Interviewer: The target is a cupin type-2 domain-containing protein from green plants: MRERLQAEGYRVTRYAFPPGTEFPEHTHGVHKKDSILSGRFLFRMDGTDVILEAGDCIEVPAGKPHYARVVGDDAVDFIDASRI

The starting nanobody, numbered sequentially like the target, is: EVQLVESGGGLVQAGGSLGLSCSASGLPYGYVALGWYRQAPGKQREFVARIFNNGIIDYADTVKGRFTISRDNAKNTVYLQMNSLKPEDTAVYYCSSLDYDLTEYWGQGTLVTVSS

Designer: All structures and outcomes here are computed predictions, untested by experiment.

Interviewer: Does combining Y29N, I56M, Y100H and D101M in the binder sacrifice binding strength?

Designer: Yes, predicted strength is sacrificed. The original residues touch the target's His26, Pro18, Phe23, Pro24, His28 and Lys32, while the mutant has no reliable placement. Shrinking both tyrosines may cost packing, but no single mutation can be blamed.

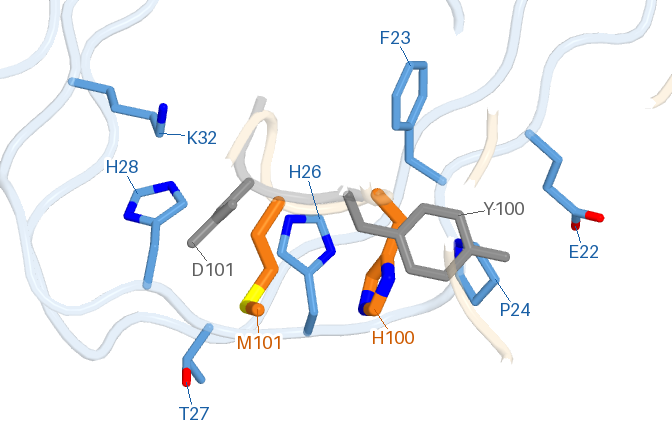
Y100H and D101M, with old side chains gray, new ones orange, and target residues, including Phe23, Pro24 and His28, blue. Only one of the repeated predictions is pictured each time, with dashes for its possible hydrogen bonds; the text follows the consensus of the predictions, so the two can differ.

Interviewer: Do Y29R, F52Y, L98N and Y100K leave binding intact?

Designer: No, they impair predicted binding, and no convincing complex emerges. The binder's Phe52, Leu98 and Tyr100 originally cover the target's Tyr15, Phe17, Pro18, Phe23 and Pro24. More polar replacements plausibly suit those rings poorly.

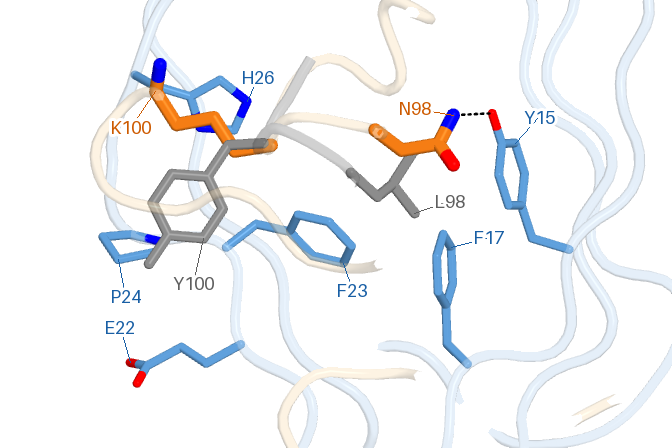
Y100K and L98N near target Tyr15, Phe17 and Phe23.

Interviewer: Is F52P expected to keep, gain or lose binding?

Designer: It is expected to lose binding. The binder's Phe52 rests against target Phe17 and Pro18; with proline, the docking becomes uncertain. Proline removes the aromatic ring and may also distort the CDR2 backbone.

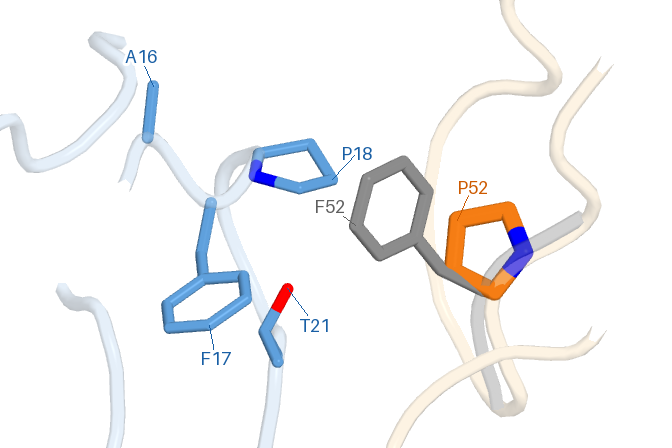
F52P laid onto the earlier pose, beside target Phe17 and Pro18.

Interviewer: Your verdict on L102K: a help, a hindrance, or neither?

Designer: A predicted hindrance. The binder's Leu102, in CDR3, nestles among target Tyr15, Phe17, Phe23, Phe78 and Asp80, its backbone hydrogen-bonding to Tyr15. The mutant finds no clear fit, probably because burying a charge among aromatic rings is costly, even near an aspartate.

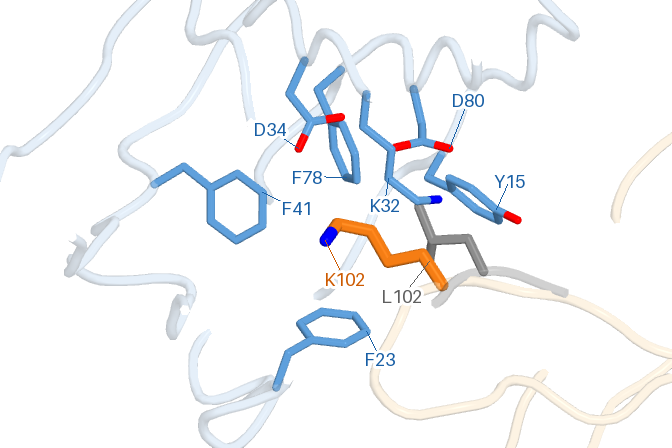
L102K among target Tyr15, Phe23, Phe78 and Asp80.

Interviewer: What's the likely effect of V32I?

Designer: Likely no real change in predicted binding. In CDR1, valine touches target Phe17 and Phe23, whereas isoleucine keeps only Phe23. A similar hydrophobic side chain seems acceptable, but the starting design remains the current lead.

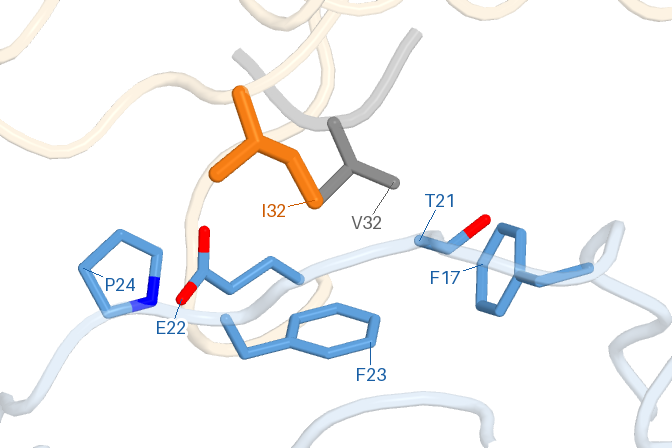
V32I beside target Phe17 and Phe23.

Interviewer: Do N53S, I56T, D101H and L102Y sacrifice strength?

Designer: Yes, modelled strength falls. The original contacts include binder Asn53's hydrogen bond to the target's Glu22 backbone, but the mutant's cannot be assigned. Tyrosine might crowd the aromatic site around binder position 102, though that mutation is not isolated.

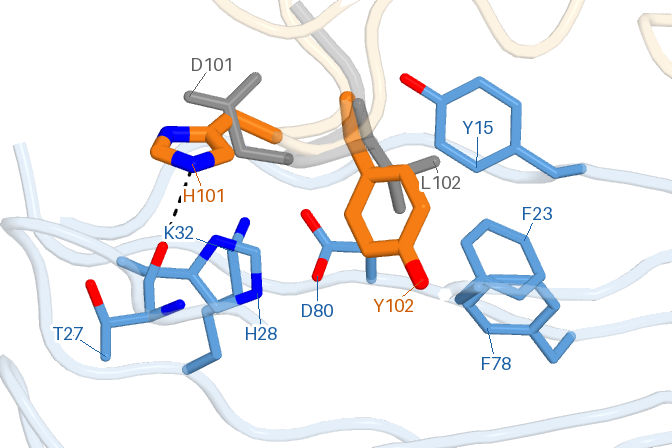
L102Y and D101H near target Tyr15, His28 and Phe78.

Interviewer: Do P28T, N53R, N54S and I57T leave binding intact?

Designer: Yes, predicted binding is essentially untouched. Binder positions 28 and 57 make no lasting contact before or after. Positions 53 and 54 lose their hydrogen bonds to the target backbone at Glu22 and Pro19. Binder Leu98 also leaves target Phe17, and Leu102 loses its bond to target Tyr15. The contacts don't explain why this costs so little. The current lead stays.

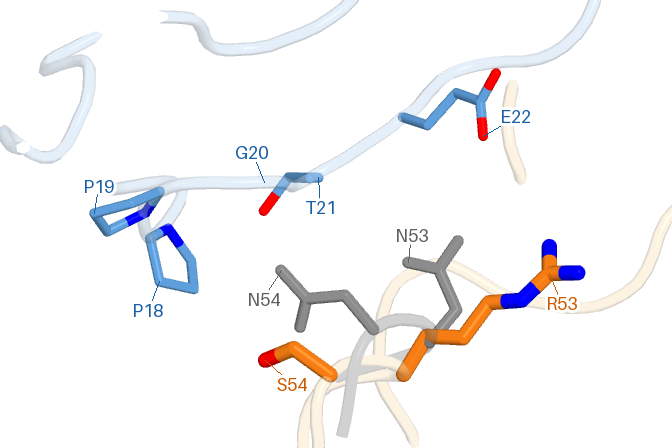
N54S and N53R beside target Pro19 and Glu22.

Interviewer: Should L98R keep, gain or lose binding?

Designer: It is predicted to lose binding. The binder's Leu98 lies against target Tyr15 and Phe17, and the arginine mutant has no dependable bound arrangement. A long, charged side chain probably fits this hydrophobic strand surface badly.

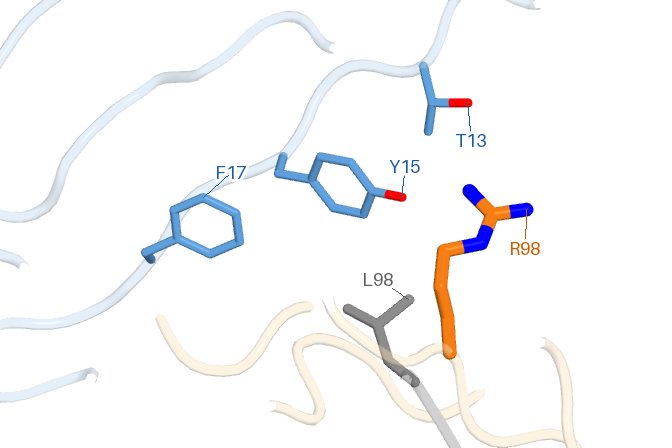
L98R beside target Tyr15 and Phe17.

Interviewer: Are V32I, N54F, L98W and Y100V together a help, a hindrance, or neither?

Designer: A hindrance in the predictions, with the new contacts unresolved. Tryptophan may be too bulky against target Tyr15 and Phe17, and valine too short to cover Phe23 and Pro24 as tyrosine does. Their effects cannot be separated.

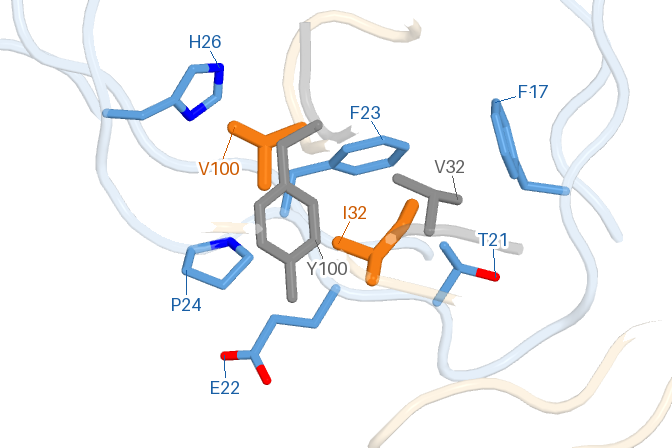
Y100V and V32I near target Phe17, Phe23 and Pro24.

Interviewer: What's the likely effect of I56T alone?

Designer: No real change is expected. Threonine touches target Pro18 just as isoleucine does, perhaps because it keeps a branched shape and a methyl group. It is not carried forward.

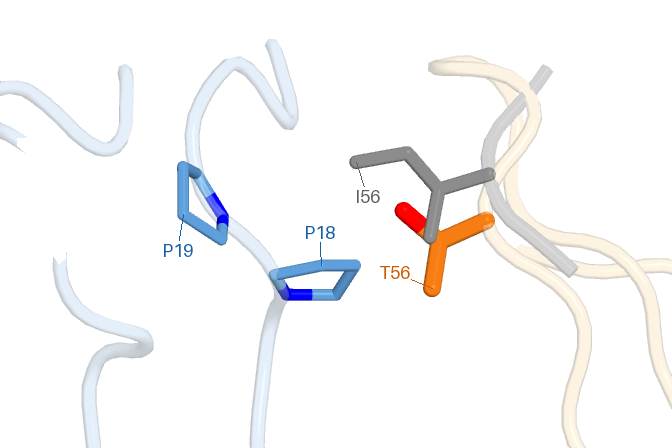
I56T beside target Pro18 and Pro19.

Interviewer: Does I56Y sacrifice binding strength?

Designer: No, predicted strength improves. This CDR2 tyrosine keeps target Pro18 and also reaches Pro19. Aromatic faces stack well against proline rings, which may explain the gain, even though binder Leu98 loses target Phe17 and binder Leu102 loses its hydrogen bond to target Tyr15. This mutant becomes the current lead.

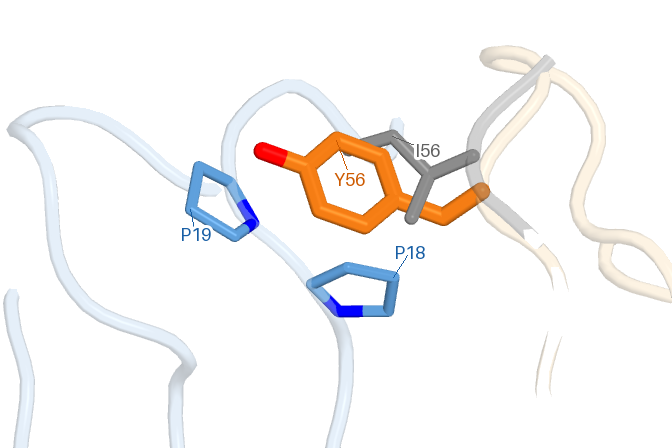
I56Y beside target Pro18 and Pro19.

Interviewer: Do Y29D, V32E, N54F and Y56W leave binding intact?

Designer: No, they severely impair predicted binding, leaving no trustworthy fit. Binder Tyr29 meets target His26 in the current lead, and Val32 meets target Phe17 and Phe23. A carboxylate against those phenylalanines looks unfavorable, although added bulk near the target's prolines could contribute.

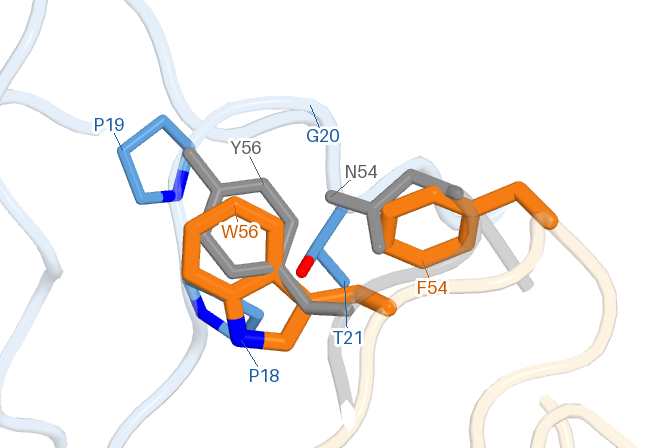
N54F and Y56W near target Pro18, Pro19 and Gly20.

Interviewer: Would a mutant with V32L, F52V, Y100W and L102V keep, gain or lose binding?

Designer: It is expected to lose a great deal, and it cannot be placed reliably. The current lead's residues meet target Pro18, Phe23 and Phe78, among others, and binder Tyr100's backbone bonds to target His26. The replacements are all hydrophobic, suggesting that size and shape matter too.

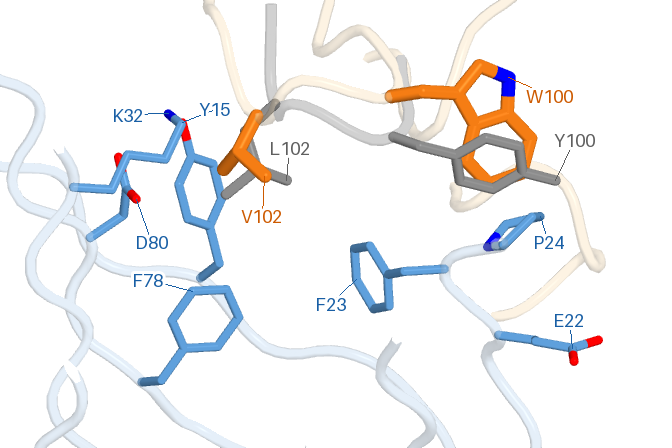
L102V and Y100W near target Tyr15, Phe23 and Phe78.

Interviewer: Your verdict on V32S: help, hindrance, or neither?

Designer: A major predicted hindrance. Valine's packing against target Phe17 and Phe23 gives way to an ill-defined complex. Since isoleucine is tolerated in the starting design, serine is probably too small or polar here.

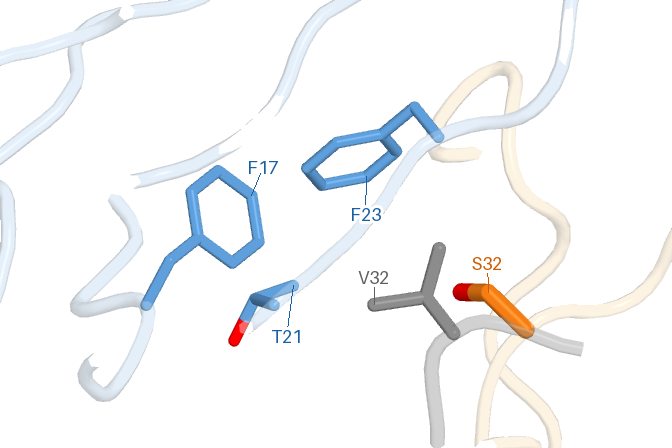
V32S beside target Phe17 and Phe23.

Interviewer: What's the likely effect of P28T, Y29F, A33H and D101T?

Designer: A large gain in predicted binding. Binder His33 reaches target Phe17, where alanine has no stable contact. Binder Thr101 rests on target His26, replacing aspartate's contact with His28 and backbone bond to Lys32. Binder Phe29 loses tyrosine's contact with target His26, and binder position 28 still makes no lasting contact.

Elsewhere, binder Tyr31 gains target Pro24 and Leu98 regains target Phe17, while binder Val32 leaves both phenylalanines and Tyr100 loses its backbone bond. The interface seems to resettle, perhaps with better ring packing, but no mutation earns individual credit. All four enter the current lead.

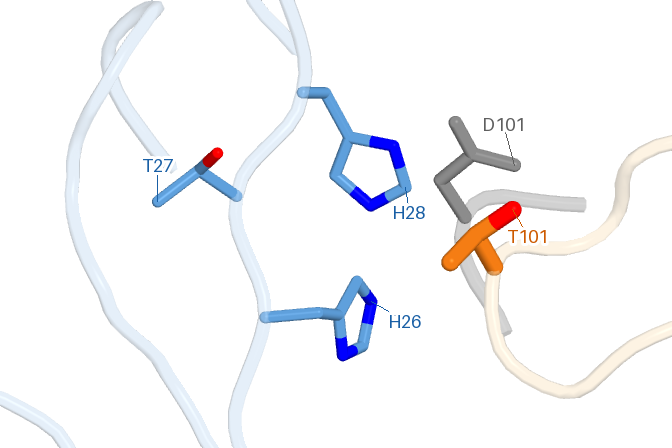
D101T beside target His26, Thr27 and His28.

Interviewer: Do F52I, N54F, Y100K and T101S sacrifice strength?

Designer: Yes, predicted strength drops sharply, with no credible docking. The binder gives up Phe52's ring against target Phe17 and Pro18, and Tyr100's against target Phe23, Pro24 and His26. That is a plausible cause, though the other mutations may share the blame.

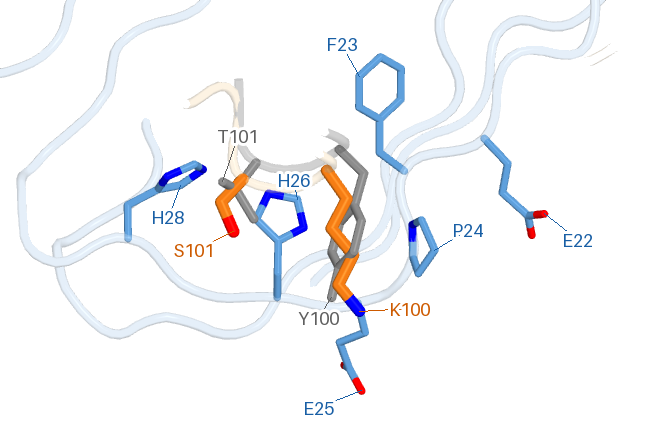
Y100K and T101S laid onto the earlier pose, near target Phe23, Pro24 and His26.

Interviewer: Does the reversion Y56I leave binding intact?

Designer: No, it impairs modelled binding. Isoleucine holds target Pro18 but loses Pro19, and binder Asn54 loses its hydrogen bond to that residue's backbone. This supports the value of tyrosine's reach, and Tyr56 stays.

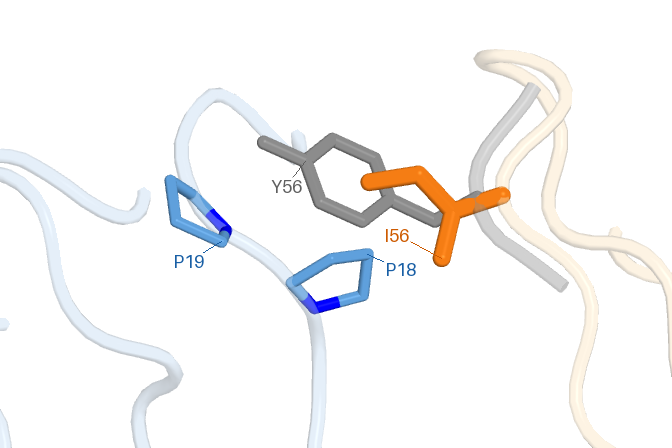
Y56I beside target Pro18 and Pro19.

Interviewer: Is N54D expected to keep, gain or lose binding?

Designer: It is expected to lose heavily, with no settled binding mode. Asparagine can donate a hydrogen bond to target Pro19's backbone carbonyl; aspartate cannot. Yet serine loses that bond in an earlier, tolerated combination, so the negative charge may be the larger problem, or the current lead may depend more on the bond.

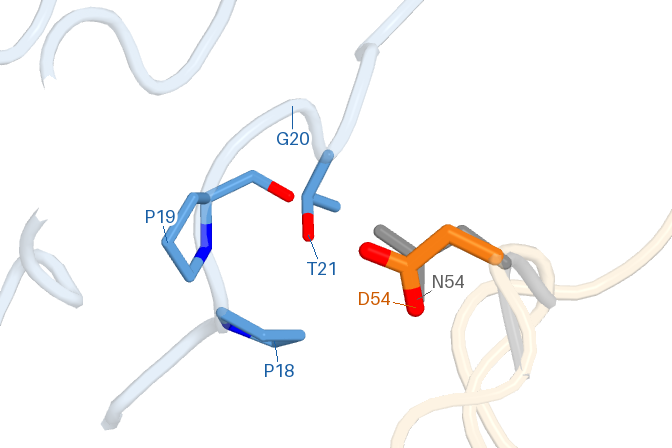
N54D laid onto the earlier pose, beside target Pro19 and Gly20.

Interviewer: Which design comes out best overall?

Designer: The one carrying P28T, Y29F, A33H, I56Y and D101T, predicted to bind far better than the start, with a confidently modelled interface: EVQLVESGGGLVQAGGSLGLSCSASGLTFGYVHLGWYRQAPGKQREFVARIFNNGYIDYADTVKGRFTISRDNAKNTVYLQMNSLKPEDTAVYYCSSLDYTLTEYWGQGTLVTVSS

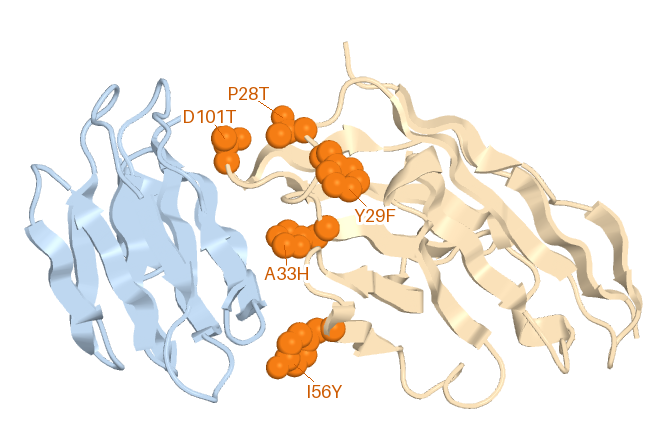
The final complex, with the target pale blue, the binder pale orange and side chains that differ from the start as orange spheres.

Interviewer: What does this target want from a binder?

Designer: The predictions favor well-fitted cover for its aromatic rings and prolines. In CDR3, that means leucines at 98 and 102 against target Tyr15 and Phe17, with Leu102 also reaching target Phe78. Binder Tyr100 spans target Phe23, Pro24 and His26, with the small, neutral Thr101 alongside.

In CDR2, they favor aromatic Phe52 and Tyr56 along target Phe17 to Pro19, plus a neutral hydrogen-bond donor at 54. In CDR1, Tyr31 meets target Glu22 and Pro24, and His33 meets target Phe17, although His33 and Thr101 are supported only as part of a group.

They disfavor positive charge at binder positions 98 and 102, aspartate at 54, proline at 52 and, where it faces the target's phenylalanines, serine at 32. Even hydrophobic swaps can fare badly when several reshape the interface at once.